Shaping a minibinder against a Fic family protein

The target is a Fic family protein from Bacteroidota, possibly just one domain of it: MLQWLKYFLTGIAQTSEEASMTLSKILELKNNLEKQIQTGWGRRANTALILLDYLFRNPVVHIKKIEEVSGLSFKTANNLASDFEKAGILKEMTGQSRNRIFVFETYVNLFK

The starting binder is: SPLEEFLFALKNGGPEAAVKVFEKQFEAGKKELSEEELEEVVKEVAKKIEKFLELKEKVPVKFSKELEALDEALKEILKFLKKQ

In silico complex, binder last:
């Protein structure tokens, strides 16, 4: 009886702490991927960072959105999407050659 | 449990509903704790909430609907606790 409010309030504190841990994991993911791109992607780094920044705000994208965000041609946008897949950043949801949809899966999974 | 009721309200009724659950449970239960026990746990809860709110401001990303609802509820809960 006397302990139920204490348990409730402790539960709220724990919920807040778990949410803070999620935020820390997001920041760590962001910093790690930015560093990886900055150091390993050469001339493509600036364009890739623009796409990465967009993905943290919009983690599910079509190829056409990648074209828009990056300012690239269709062919070059497809190559960039492929580079993001090879790096483990994007995962294609479909297996089809049309209407390709990609997910920033490691980011989305931080909210499960 | 009260925590489960809070989380259910947050998910299904949004941050305002969750805050109402929190305030109701707090008022109903505070008389059953000593003033020292209540002050100690309130201080700890407020500290954890403040840390979350400060950290969220520094992370410029799109958060899930659930985390945004929690953020809104915790802001109001912090205001409530500071009046106690």
């Amino acid at each position: 009886m006397l302990q139920w409010l204490k348990y409730f309030l402790t539960g709220i504190a724990q919920t807040s702490e778990e949410a803070s841990m999620t935020l820390s994991k997001i920041l760590e993911l962001k910093n790690n991927l930015e560093k990886q791109i900055q150091t390993g992607w050469g001339r493509r780094a600036n364009t890739a960072l623009i796409l990465l920044d967009y993905l943290f705000r919009n983690p599910v994208v079509h190829i056409k959105k990648i074209e828009e965000v990056s300012g690239l041609s269709f062919k070059t946008a497809n190559n960039l999407a492929s580079d993001f897949e090879k790096a483990g950043i994007l995962k294609e949801m479909t297996g089809q050659s049309r209407n390709r949809i990609f997910v920033f899966e490691t980011y989305v999974n931080l909210f499960k | 449990s009260p925590l489960e009721e809070f989380l259910f309200a947050l998910k299904n009724g949004g941050p305002e509903a969750a805050v109402k659950v929190f305030e109701k449970q707090f008022e109903a239960g505070k008389k059953e704790l000593s003033e020292e026990e209540l002050e100690e746990v309130v201080k700890e809860v407020a500290k954890k909430i403040e840390k979350f709110l400060e950290l969220k401001e520094k992370v410029p990303v799109k958060f899930s609907k659930e985390l945004e609802a929690l953020d809104e509820a915790l802001k109001e809960i912090l205001k409530f606790l500071k009046k106690q």

All structures and outcomes here are computed predictions, untested by experiment.

What happens when the binder's loops take two swaps, Leu33 to Ser and Phe63 to Met? The design ranks about the same, so the start remains the baseline. Methionine covers the target's Leu23, Ile26 and Phe111 as phenylalanine did, suggesting that a ring is unnecessary, while serine only grazes the target's Leu5.

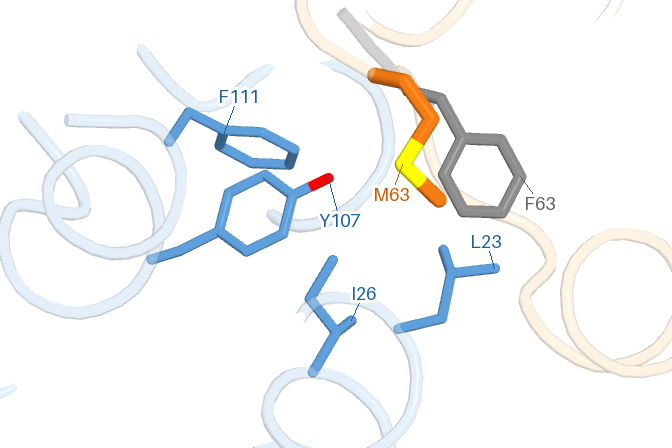
Phe63 to Met near target Leu23, Ile26, Tyr107 and Phe111, with the old side chain gray, the new one orange and target residues blue. Here and below, any dashes link polar atoms that lie close in one sampled model; the text counts only contacts that most of the models share.

How about Val41 to Leu and Phe52 to Leu, in the binder's third helix? The pair is predicted to be harmless but is not kept. Leu41 adds target Lys6 to its Leu9 contact. Leu52 keeps target Ala19, trades Leu23 for Ser16 and forms a backbone hydrogen bond with Ser20.

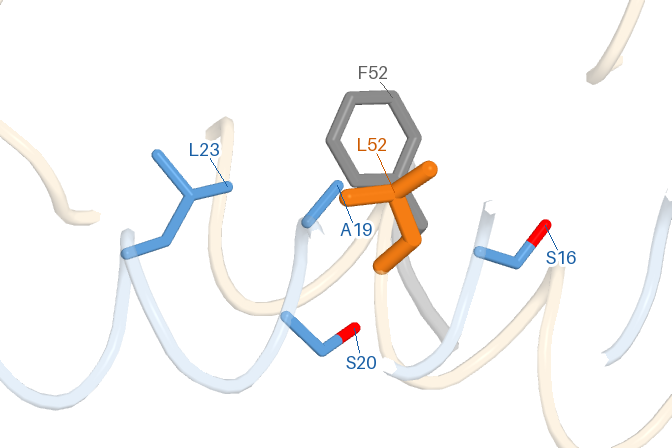
Phe52 to Leu near target Ser16, Ala19, Ser20 and Leu23.

What do Phe6 to Asp, Ala28 to Met and Leu74 to Ile do together? They rank far worse, leaving no reliable model of the complex. The original residues touched the target's Phe8 and Ile12, Trp4, and Ser16, respectively. Placing charged aspartate against greasy Phe8 and Ile12 is a plausible cause.

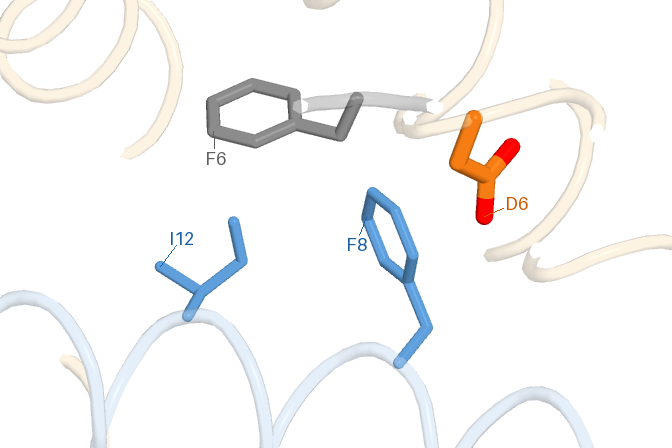
Phe6 to Asp beside target Phe8 and Ile12.

Can the third helix take Val42 to Lys, Phe52 to Pro and Leu55 to Lys? The prediction is very harmful, with no dependable binding arrangement. Val42 had no stable contact, but Phe52 and Leu55 both covered target Leu23. Proline may disrupt the helix, and lysine may suit this hydrophobic surface poorly.

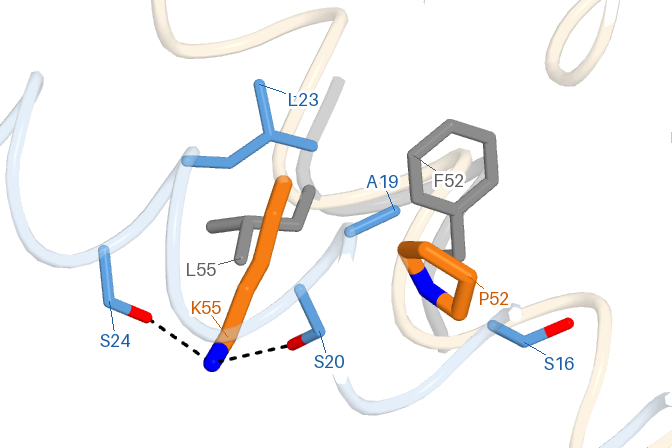
Phe52 to Pro and Leu55 to Lys near target Ser16, Ala19, Ser20, Leu23 and Ser24.

What of Leu38 to Ile, Leu55 to Phe and Leu74 to Phe, in the third and fourth helices? This round ranks worse. Ile38 loses a faint contact with target Leu5, Phe55 trades target Ser20 for Ser24, and Phe74 adds target Ile12. Binder Lys62 loses its backbone hydrogen bond to target Phe56, so the bulkier rings may shift the fit.

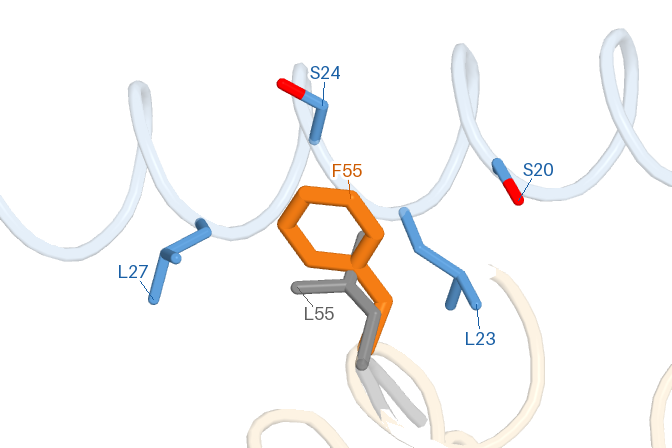
Leu55 to Phe near target Ser20, Leu23, Ser24 and Leu27.

Suppose Pro2 goes to Ala in the first helix, and Val61 to Glu in a loop? The result ranks better and becomes the baseline. Ala2 keeps target Phe8 but releases Trp4. Valine lay against target Ile26, Phe56 and Tyr107, whereas glutamate only brushes the latter two. Binder Lys62 loses its hydrogen bonds to the target, while Lys58 and Val59 gain target Leu27, and Val59 also Leu23. That repacking may explain the gain.

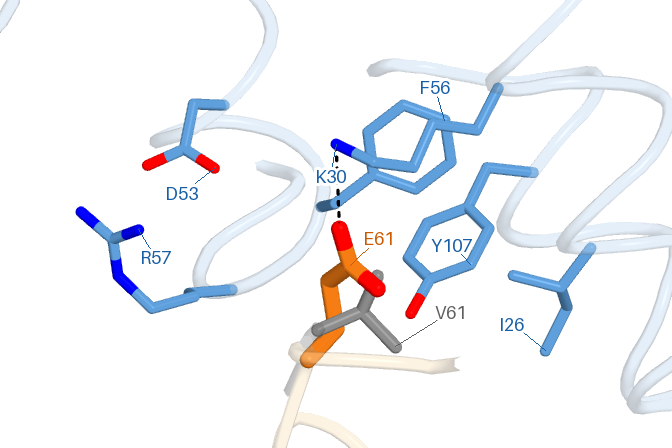
Val61 to Glu among target Ile26, Lys30, Asp53, Phe56, Arg57 and Tyr107.

How does the second helix respond to Phe26 to Met and Gly29 to Pro? The swaps are predicted to be harmful. Methionine still meets target Leu9, but proline loses glycine's light touch on target Trp4 and Leu5. Binder Phe22 also leaves target Leu9 and Ile12, perhaps because proline distorts the helix.

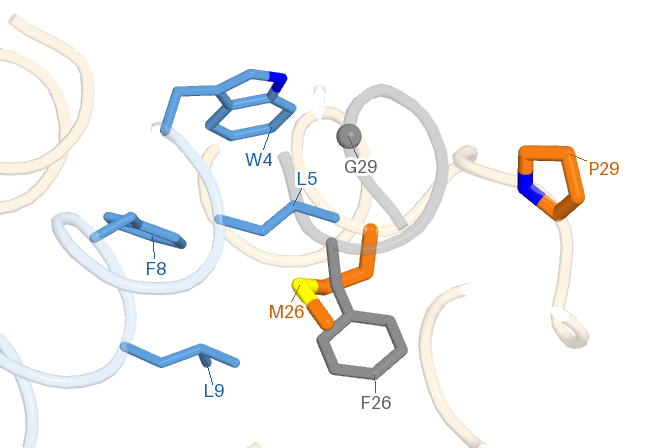
Phe26 to Met and Gly29 to Pro near target Trp4, Leu5, Phe8 and Leu9.

And Phe22 to Leu in that helix, with Phe63 to His in the loop? These rank far worse. Phe22 spanned target Phe8, Leu9 and Ile12, but leucine reaches only Phe8. Position 63, which in this baseline rests on target Pro59, Tyr107 and Phe111, instead meets Arg57 and hydrogen bonds to its backbone. Lost hydrophobic coverage around position 22 is a likely contributor.

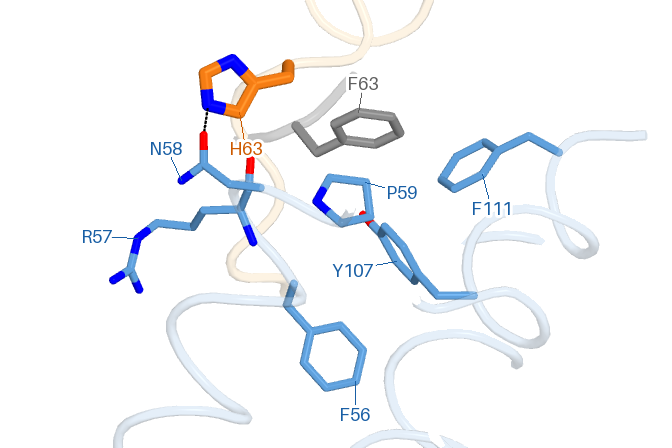
Phe63 to His near target Phe56, Arg57, Asn58, Pro59, Tyr107 and Phe111.

What follows from Glu32 to Gln and Lys51 to Gln, in the second and third helices? The design ranks worse. Position 32 skims the target's N-terminus before and after, as position 51 does target Ser20. Binder Pro60 loses target Lys30, but the contacts offer no clear explanation.

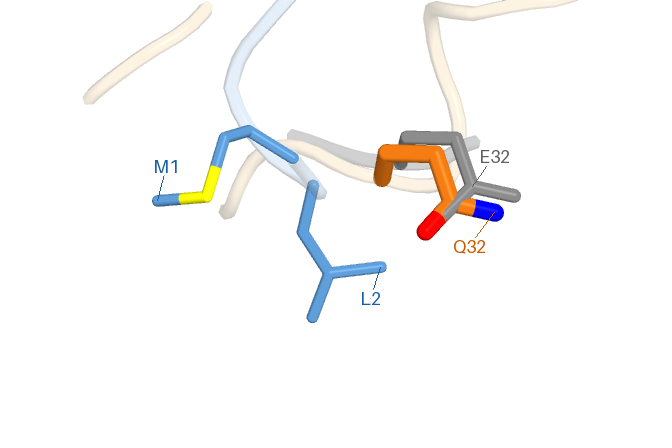
Glu32 to Gln near target Met1 and Leu2.

Do Leu3 to Thr, Glu61 to Thr and Leu74 to Ala make a difference? The ranking holds about level, and the baseline stays. Thr3 keeps target Gly11 and hydrogen bonds to the backbone of Phe8, while Thr61 bonds to target Tyr107. These gains may offset lost contacts between the binder's fourth helix and target Ile12, Thr15 and Ser16.

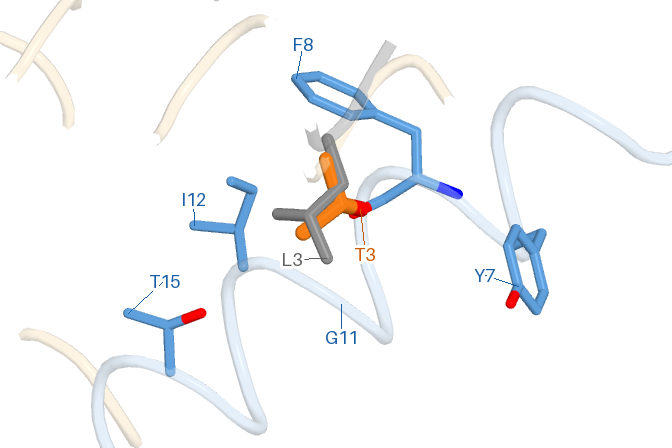
Leu3 to Thr near target Tyr7, Phe8, Gly11, Ile12 and Thr15.

Where do Phe6 to Val, Val45 to Phe and Leu70 to His lead? They are predicted to be very harmful, and no trustworthy complex emerges. These helical positions touched the target's Phe8 and Ile12, Leu9, and Thr15, respectively. Shrinking the first could leave a gap, while enlarging the second could crowd the interface.

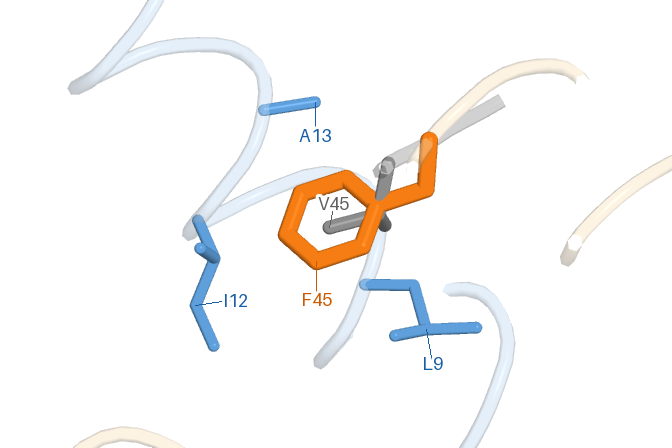
Val45 to Phe near target Leu9, Ile12 and Ala13.

What about Phe22 to Tyr, with Ile49 to Asp in the third helix? The pair ranks far worse, with the binder's placement uncertain. Tyrosine brings a hydroxyl toward hydrophobic target Phe8, Leu9 and Ile12. Ile49 only grazed target Ser16, so a charge there might instead upset the binder's own core.

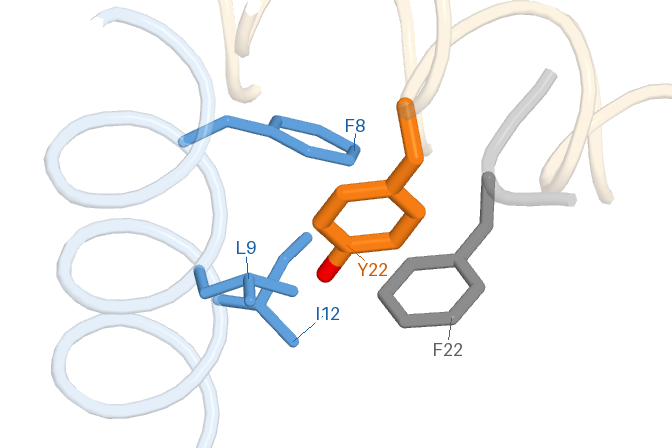
Phe22 to Tyr, overlaid on the earlier design's pose, beside target Phe8, Leu9 and Ile12.

How do Leu38 to Tyr, Val45 to Ala and Ser64 to Arg fare? Far worse is the ranking, and the complex cannot be modelled reliably. Leu38 brushed target Leu5, Val45 met target Leu9, and Ser64 rested on target Phe111. Since both larger and smaller replacements accompany steep drops, position 45 may need a close size match.

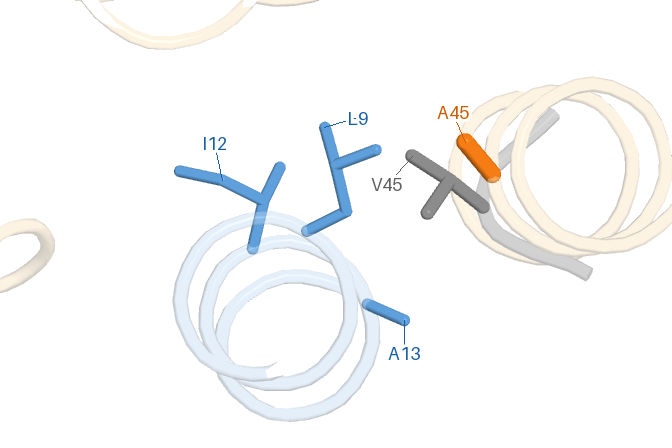
Val45 to Ala, overlaid on the earlier design's pose, near target Leu9, Ile12 and Ala13.

What comes of Phe63 to Ala and Ser64 to Asn in the loop, plus Lys83 to Ala in the fourth helix? The set is predicted to be helpful and becomes the baseline. Ala63 keeps target Tyr107 but gives up Pro59 and Phe111, Asn64 retains Phe111, and position 83 still has no stable contact. Binder Glu61 gains target Arg57 and, in this design, forms a salt bridge with Lys30. Less bulk may let the loop settle, though no swap was tested alone.

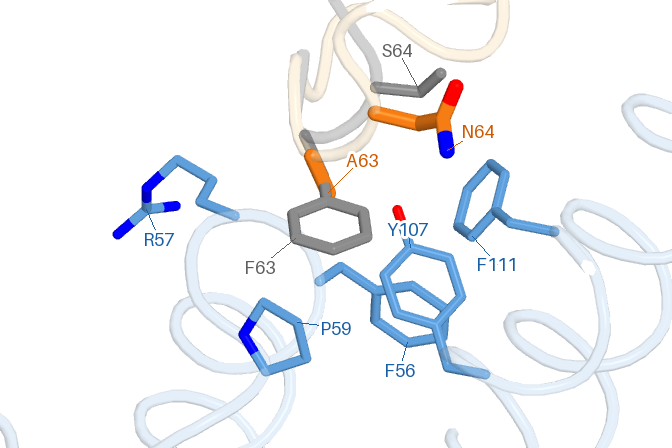
Phe63 to Ala and Ser64 to Asn near target Phe56, Arg57, Pro59, Tyr107 and Phe111.

What if Phe52 goes to Met and Leu74 to Met? This ranks far worse, without a credible docked structure. Phe52 covered target Ala19 and Leu23, and Leu74 touched target Ser16. Flexible methionine may fill these sites less firmly, but the earlier tolerance of Leu52 and Ala74 makes the size of the drop hard to explain.

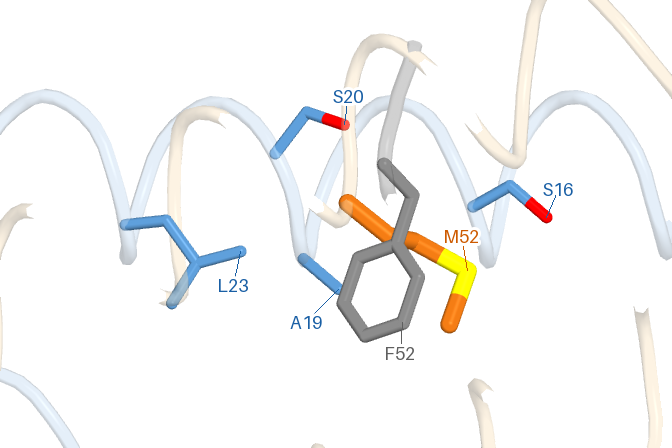
Phe52 to Met, overlaid on the earlier design's pose, near target Ser16, Ala19, Ser20 and Leu23.

How do Gln25 to His, Val41 to Leu and Leu67 to Ile play out across three helices? The prediction is harmful. His25 keeps target Trp4 and Phe8, Leu41 again adds target Lys6, and Ile67 leans more firmly on target Phe111. However, binder Glu61 loses target Phe56 and its salt bridge with Lys30, which may outweigh those gains.

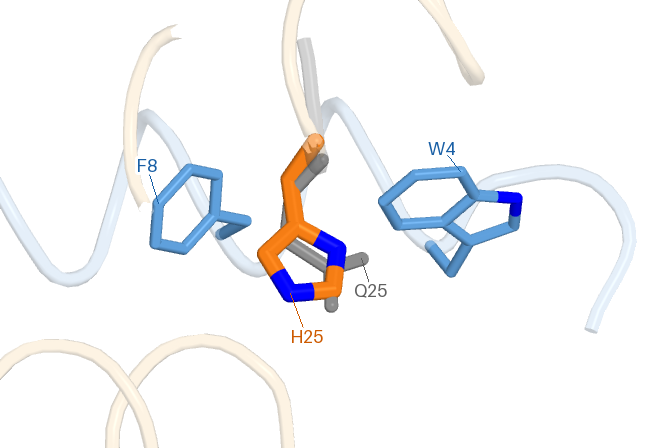
Gln25 to His beside target Trp4 and Phe8.

What does the third helix make of Val41 to Ile and Phe52 to Ala? The design ranks far worse, with no convincing fit to the target. Isoleucine adds a single carbon near target Leu9, whereas alanine removes the ring covering target Ala19 and Leu23, making it the likelier cause.

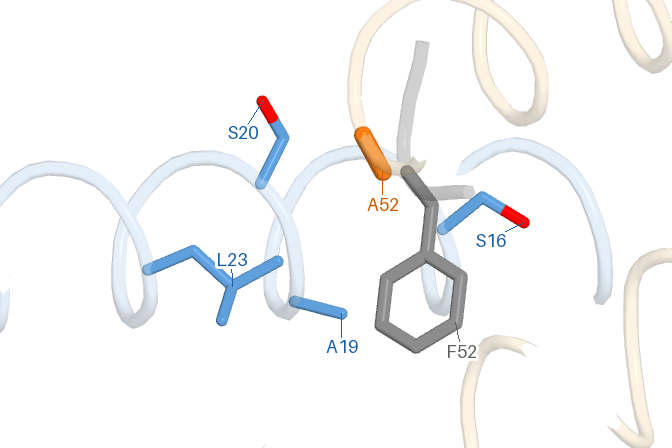
Phe52 to Ala near target Ser16, Ala19, Ser20 and Leu23.

The best design carries Pro2 to Ala, Val61 to Glu, Phe63 to Ala, Ser64 to Asn and Lys83 to Ala. It ranks far better than the start, with a confidently predicted interface: SALEEFLFALKNGGPEAAVKVFEKQFEAGKKELSEEELEEVVKEVAKKIEKFLELKEKVPEKANKELEALDEALKEILKFLKAQ

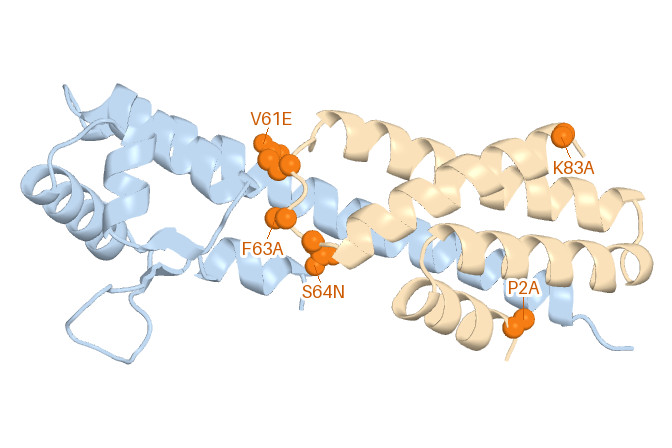
The final complex, with the target pale blue, the binder pale orange and side chains changed from the start as orange spheres.

The predictions favor hydrophobic coverage along the target's long N-terminal helix. Target Phe8, Leu9 and Ile12 are best served by binder Phe6, Phe22 and Phe26, with compact valines at 41 and 45. Around target Ala19, Leu23 and Leu27, the favored binder has Phe52 (leucine is tolerated), Leu55 and Val59. Charges suit places with a partner: binder Lys48 with target Glu17, and binder Glu61 with target Lys30, despite target Asp53 nearby. Beside target Tyr107 and Phe111, modest side chains such as binder Ala63 and Asn64 suffice.

The predictions argue against charges on the hydrophobic patches, prolines within the binder's helices, shrinking Phe6 or Phe22, putting alanine at 52 and resizing Val45. Because swaps always came in groups, each of these lessons remains an inference.